The starting design was an 81-residue minibinder that lay with two helices against its target, the large ribosomal subunit protein bL17.

Target sequence: MRHRYSGRKLGRTSSHRDAMFRNMVTSLFEHERIVTTKEKAKELRPIAEKMITLGKRGDLHARRQALSYVRCAGVVHKLFGEIAEQFADRKGGYTRIIQTGVRRGDNASMAIIELVGYDETVAAATTEA

Starting binder sequence: QRLYTLDEVADAMIEAIYELTKEYDRDIVEDFFGYWFDRFADRLEALGPDRLYTEEELKAILDELVRLLKEDVEAEAAAEQ

A model of the two together, with the target as the first chain:
């Protein structure tokens, strides 16, 4: 739902497609794994990997580019912190797409897109619990 | 005598905004953080990419950012309730 803001707030681009991919990449970095259609996962992948490359750069310009797309402060903090460190030694291939079948109703081809190493991250967290 | 680079100040600014999402409604904070982050980033870039900041300067920057952001967030939260 869009909010109208007065004063010093930055105006928002209202393209439905751009907003959808912005929300999806934000959710991907927040949860490190999301379910979507195969087609959306394929389109999301280059966006997500560009953002991770920005996180690895870590300079102000990279932060500004990332913030212009990922508008969630906590997710940008995570992207430039632990996600960037997770991929510091990897030169691409930061995401994996796993096809999961067909959704009822519209027969959409479904997939999981996740950060490479997600299962190791989850395993470490559950072991500490 | 710890000195901070532009990039370290920018990181601290994002962390400070993130900490506000623990105190205030996350969606409301995030509606304003892009504007305030960009305004402060413009200020820092105008001072030069190689400028170093003392801990006192960093604290002053963060305190001002948080104050301005809180003003907008609190006003929006009141209007939405």

From the binder's first helix, L6 rested on target L60, D11 paired with target R63, and I14 and Y18 met the surface around target H77. From the second, F33 and F37 shared target L67, while D38, D42 and E45 formed salt bridges with target R64. All structures and binding effects described here came from computation rather than measurement.

## Candidate 1: A10->D

The binder substitution A10->D gave a predicted loss against the starting design. Alanine had only grazed target L60 and R63, and the aspartate variant could not be placed reliably. The site may have been too cramped for a carboxylate.

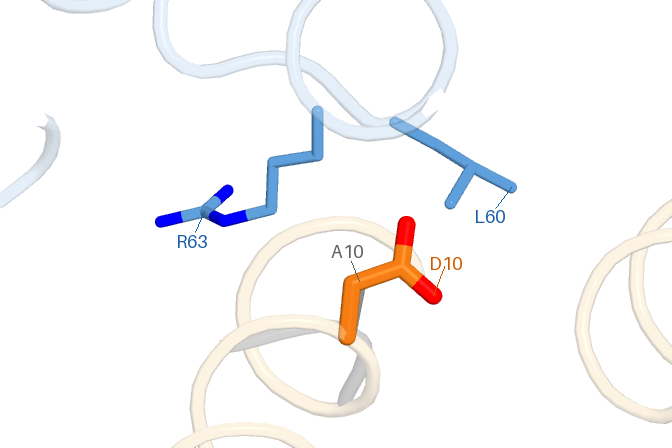
A10->D laid onto the earlier pose, with the old side chain gray, the new one orange, and target L60 and R63 blue. Here and below, any dashes link polar atoms that lie close in one sampled model; the text counts only contacts that most of the models share.

## Candidate 2: I14->Y

I14->Y was inferior by the score. Isoleucine had nestled among target R63, L67, V76 and H77, whereas tyrosine left the binder's placement uncertain, perhaps because its ring was too large.

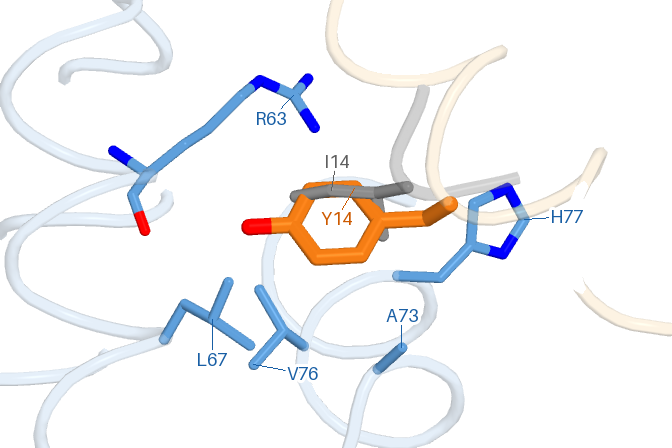
I14->Y among target R63, L67, A73, V76 and H77.

## Candidate 3: L6->I and Y18->V

Together, L6->I and Y18->V produced a large predicted gain and became the running best. Binder position 6 still leaned on target L60, while valine kept target A73 but gave up the tyrosine's contacts with G74 and H77. Less bulk may have let the first helix settle better, though neither substitution was tested alone.

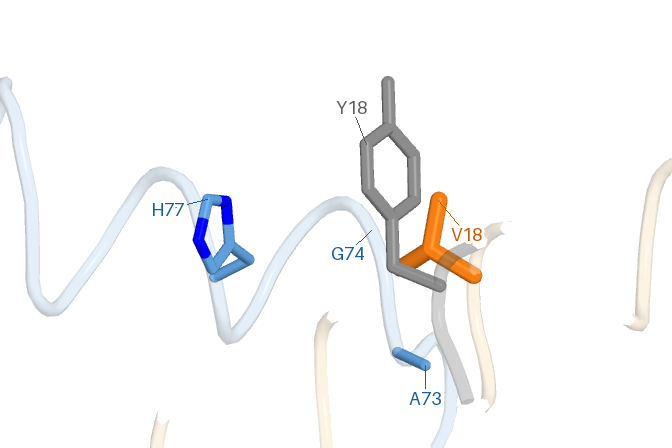
Y18->V beside target A73, G74 and H77.

## Candidate 4: F37->G

With F37->G, predicted binding was sharply reduced. The ring had bridged target L60 and L67, and no dependable pose emerged without it. Glycine removes that hydrophobic packing and may also have loosened the second helix.

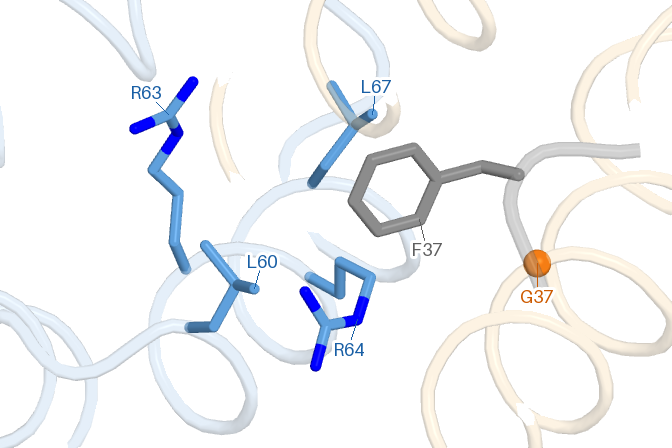
F37->G facing target L60, R63, R64 and L67.

## Candidate 5: D11->Y

D11->Y was predicted to be harmless, but was not carried forward. A salt bridge to target R63 gave way to packing against R63 and H77, apparently an even trade.

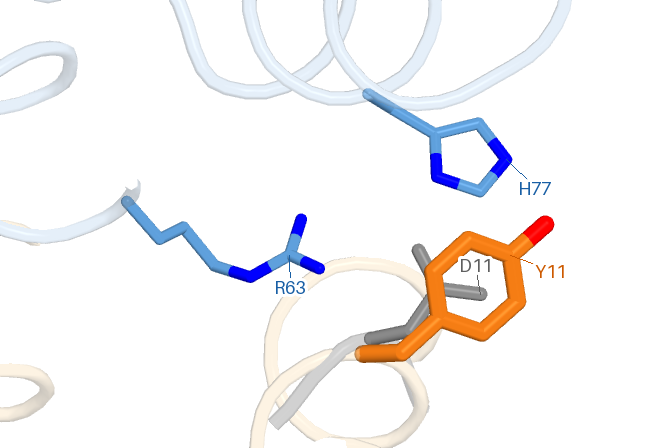
D11->Y with target R63 and H77.

## Candidate 6: E30->L and F37->K

The predicted effect of E30->L with F37->K was strongly negative. Binder E30 had touched target R71 and C72 and hydrogen-bonded to the A73 backbone, while binder F37 had covered target L60 and L67. The variant had no trustworthy placement. Lysine seemed ill suited to leucines flanked by arginines, but either change could have contributed.

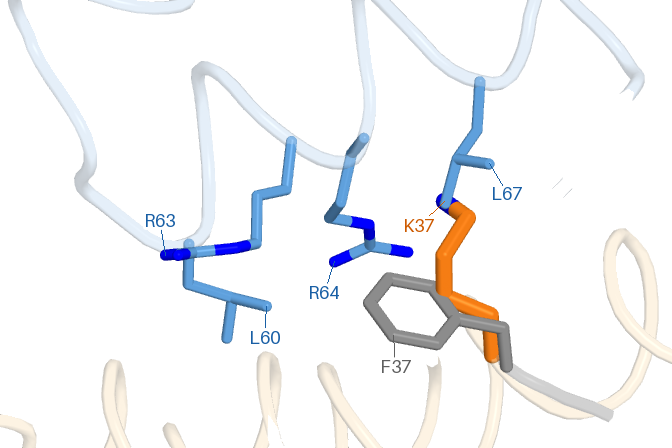
F37->K laid onto the earlier pose, near target L60, R63, R64 and L67.

## Candidate 7: D31->K

D31->K was far superior by the score and joined the running best. Aspartate, on the second helix, had touched target K9, whereas lysine found no lasting partner. Binder E30 also lost its hydrogen bond to target A73, so the contacts did not explain the gain.

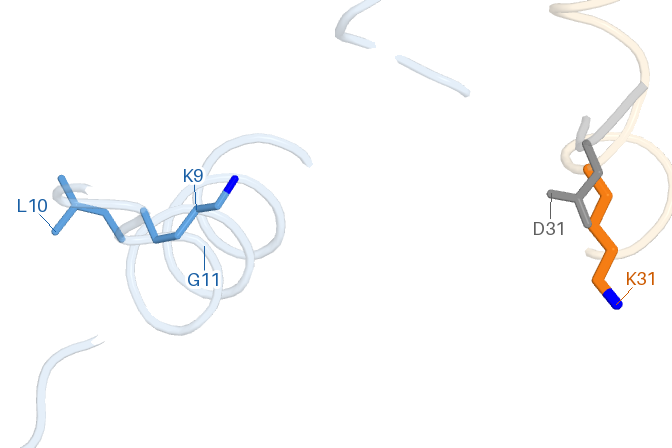
D31->K near target K9, L10 and G11.

## Candidate 8: D38->E

Predicted binding was essentially unchanged by D38->E, and aspartate stayed. Glutamate lost a backbone hydrogen bond with target R64 but preserved the salt bridge, suggesting that either acid could serve.

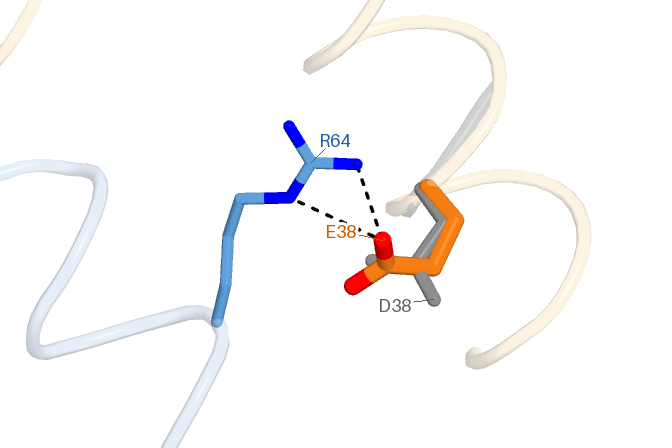
D38->E next to target R64.

## Candidate 9: A10->M

A10->M brought a large predicted loss. Where alanine had brushed target L60 and R63, methionine yielded no reliable pose. With a hydrophobic residue now disfavored as well as an acid, size looked the likelier problem.

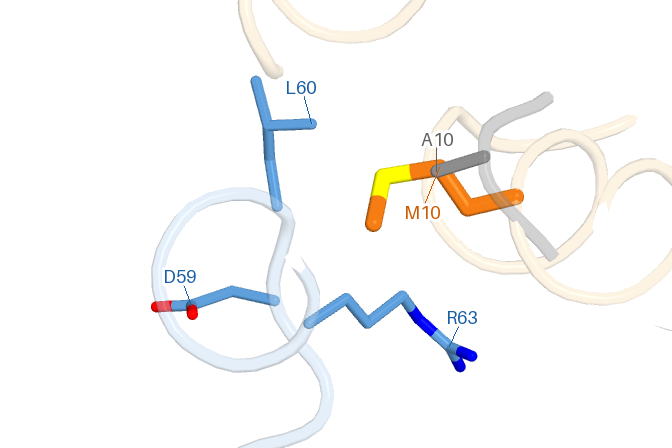
A10->M beside target D59, L60 and R63.

## Candidate 10: F37->M

F37->M was predicted to be very harmful. Methionine held on to target L67 but lost L60, so a flexible chain seemed a poor replacement for the broad ring.

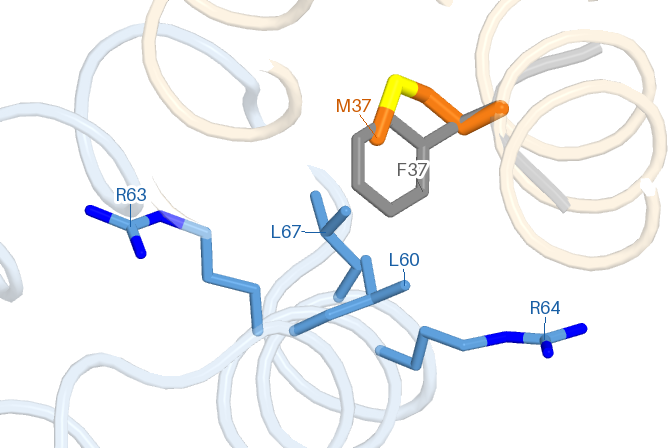
F37->M opposite target L60, R63, R64 and L67.

## Candidate 11: A10->Q and R26->A

Combining A10->Q with R26->A greatly reduced predicted binding. Binder R26 had formed a salt bridge with target E30 and touched C72, and the variant could not be positioned with confidence. Crowding at binder position 10, near target L60 and R63, would fit the earlier results, but the two effects were not separated.

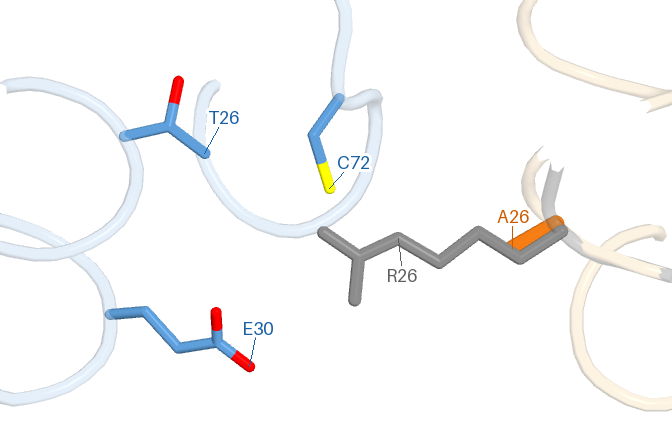
R26->A laid onto the earlier pose, near target T26, E30 and C72.

## Candidate 12: F37->Y

F37->Y was far inferior by the score. The ring now met target R64 and L67 instead of L60 and L67, and binder R26 lost its target contacts. The added hydroxyl probably fitted badly in this hydrophobic patch.

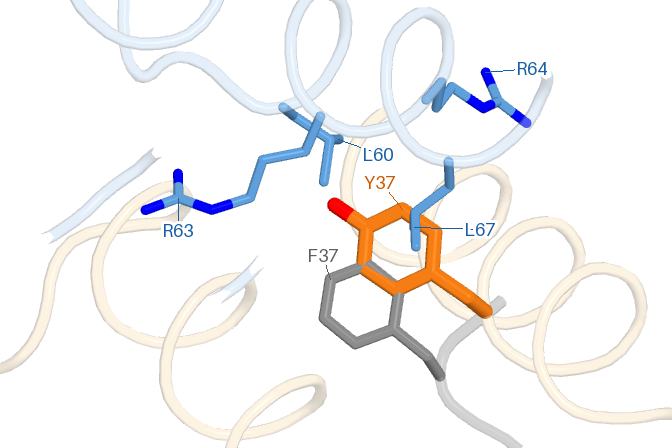
F37->Y with target L60, R63, R64 and L67.

## Candidate 13: V18->I

The predicted effect of V18->I was about neutral, so valine remained. Isoleucine reached beyond target A73 to G74 and H77, while binder R26 lost its salt bridge to target E30. The broader contact brought no net benefit.

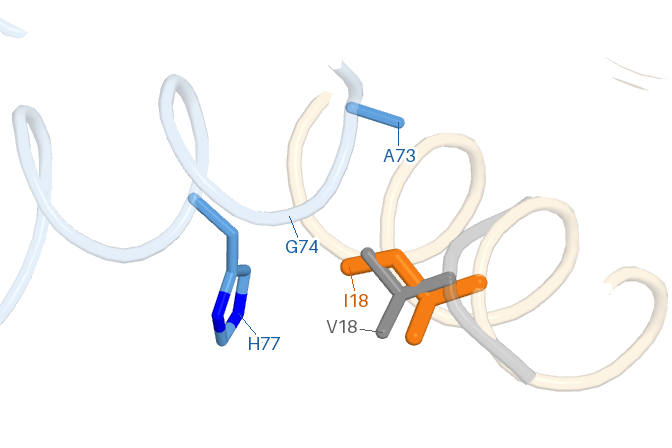
V18->I against target A73, G74 and H77.

## Candidate 14: E30->F and E45->L

E30->F and E45->L together gave a large predicted loss. Phenylalanine only skimmed target R71 and C72, where glutamate had packed. Leucine kept target L60 and added H61 but forfeited the salt bridge to R64. Removing acids from beside arginines was a plausible cause, though neither substitution could be singled out.

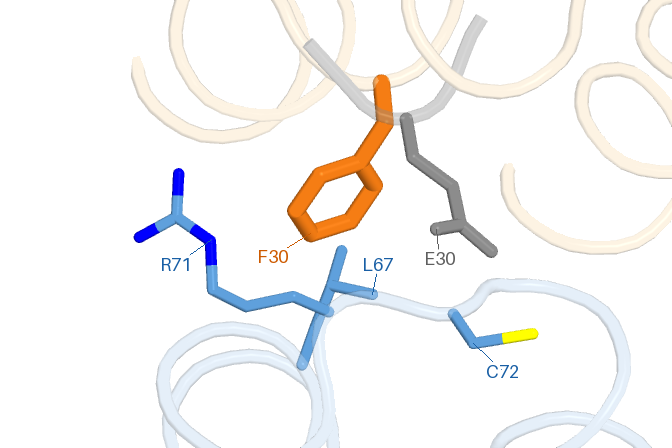
Binder E30->F near target L67, R71 and C72.

## Candidate 15: A10->K

For A10->K, the predicted effect was strongly negative. Alanine's light touch on target L60 and R63 gave way to an uncertain pose. Crowding was again the likely reason, perhaps compounded by repulsion from target R63.

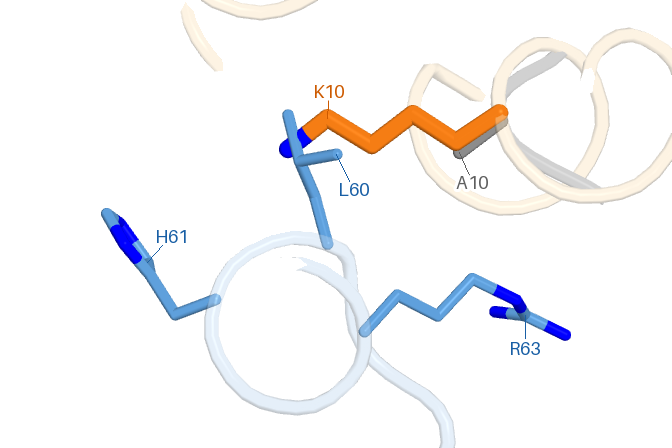
A10->K laid onto the earlier pose, beside target L60, H61 and R63.

## Candidate 16: E30->D

E30->D was predicted to be helpful and entered the running best. Aspartate stayed against target R71 and C72 and restored the hydrogen bond to the A73 backbone, although some first-helix contacts were lost. The shorter acid may have fitted this loop edge better, but that bond alone had not tracked earlier outcomes.

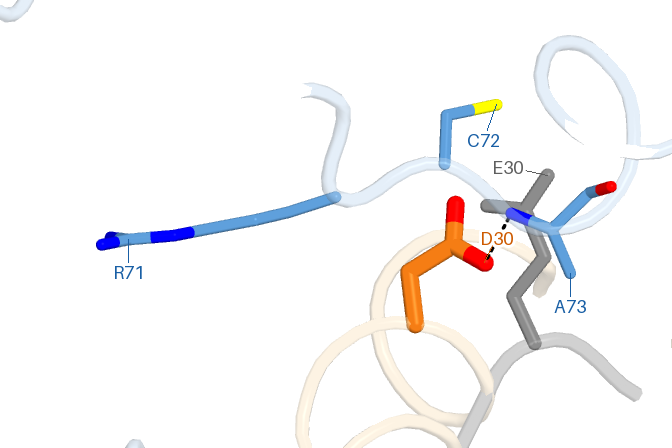
Binder E30->D with target R71, C72 and A73.

## Candidate 17: Y35->E

Y35->E left predicted binding about unchanged and was not kept. Tyrosine had scarcely reached target R2, and glutamate made no persistent contact, consistent with a peripheral position.

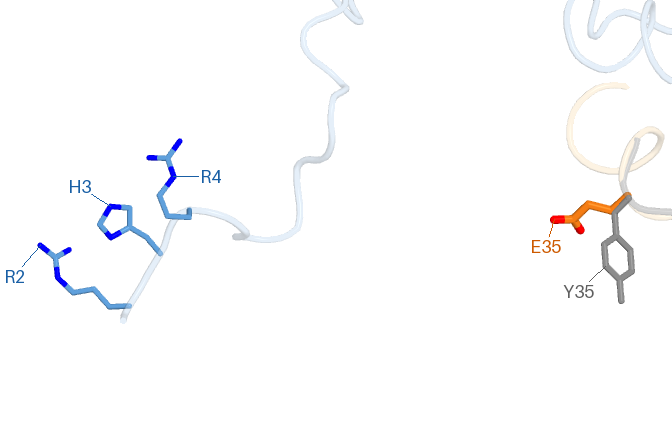
Y35->E near target R2, H3 and R4.

## Candidate 18: R26->Y and D38->E

Pairing R26->Y with D38->E was inferior by the score. Tyrosine lost the salt bridge to target E30 and found no replacement. Glutamate kept the salt bridge to target R64, lost the backbone hydrogen bond and touched target L67. Suspicion fell on R26->Y, since D38->E alone had been neutral, albeit before E30->D was adopted.

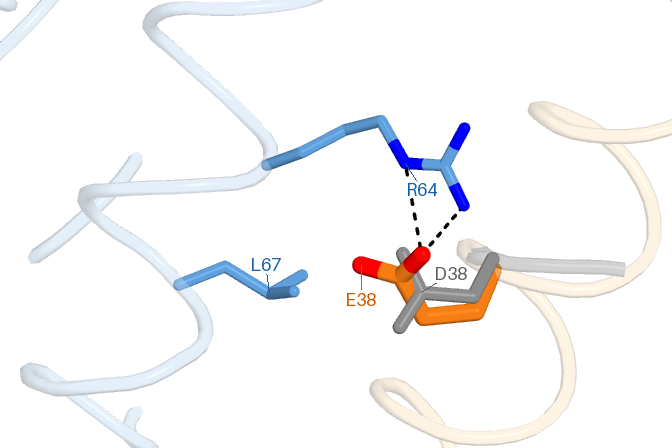
D38->E beside target R64 and L67.

## The final design and the target's preferences

Candidate 16 was the best overall, carrying L6->I, Y18->V, E30->D and D31->K. It was far superior to the start by the score, and its interface was modelled with confidence.

Final binder sequence: QRLYTIDEVADAMIEAIVELTKEYDRDIVDKFFGYWFDRFADRLEALGPDRLYTEEELKAILDELVRLLKEDVEAEAAAEQ

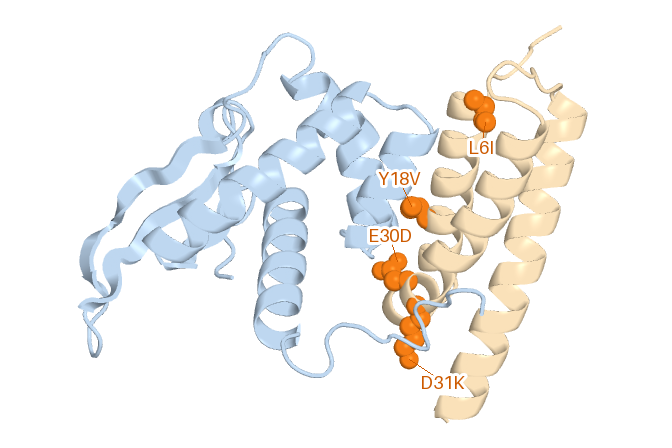
The final complex, with the target pale blue, the binder pale orange and the side chains that differ from the start as orange spheres.

The predictions favored hydrophobic packing on target L60 and L67, bordered by acids facing the target's arginines. Binder F37 was central, and glycine, methionine and even tyrosine were poor substitutes. Binder F33 and A41 extended that packing but were never varied. Binder D38, D42 and E45 surrounded target R64, and binder R26 paired with target E30. At binder position 30, aspartate was preferred to glutamate, and lysine was preferred to aspartate at 31 for no evident structural reason.

On the binder's first helix, the predictions favored compact nonpolar side chains: alanine at 10, isoleucine at 14, and valine or isoleucine at 18 alongside I6. Binder positions 11 and 35 allowed some latitude. The changes to avoid were added bulk at 10 or 14, replacement of the phenylalanine at 37 and, more tentatively, removal of the charges at 26, 30 and 45.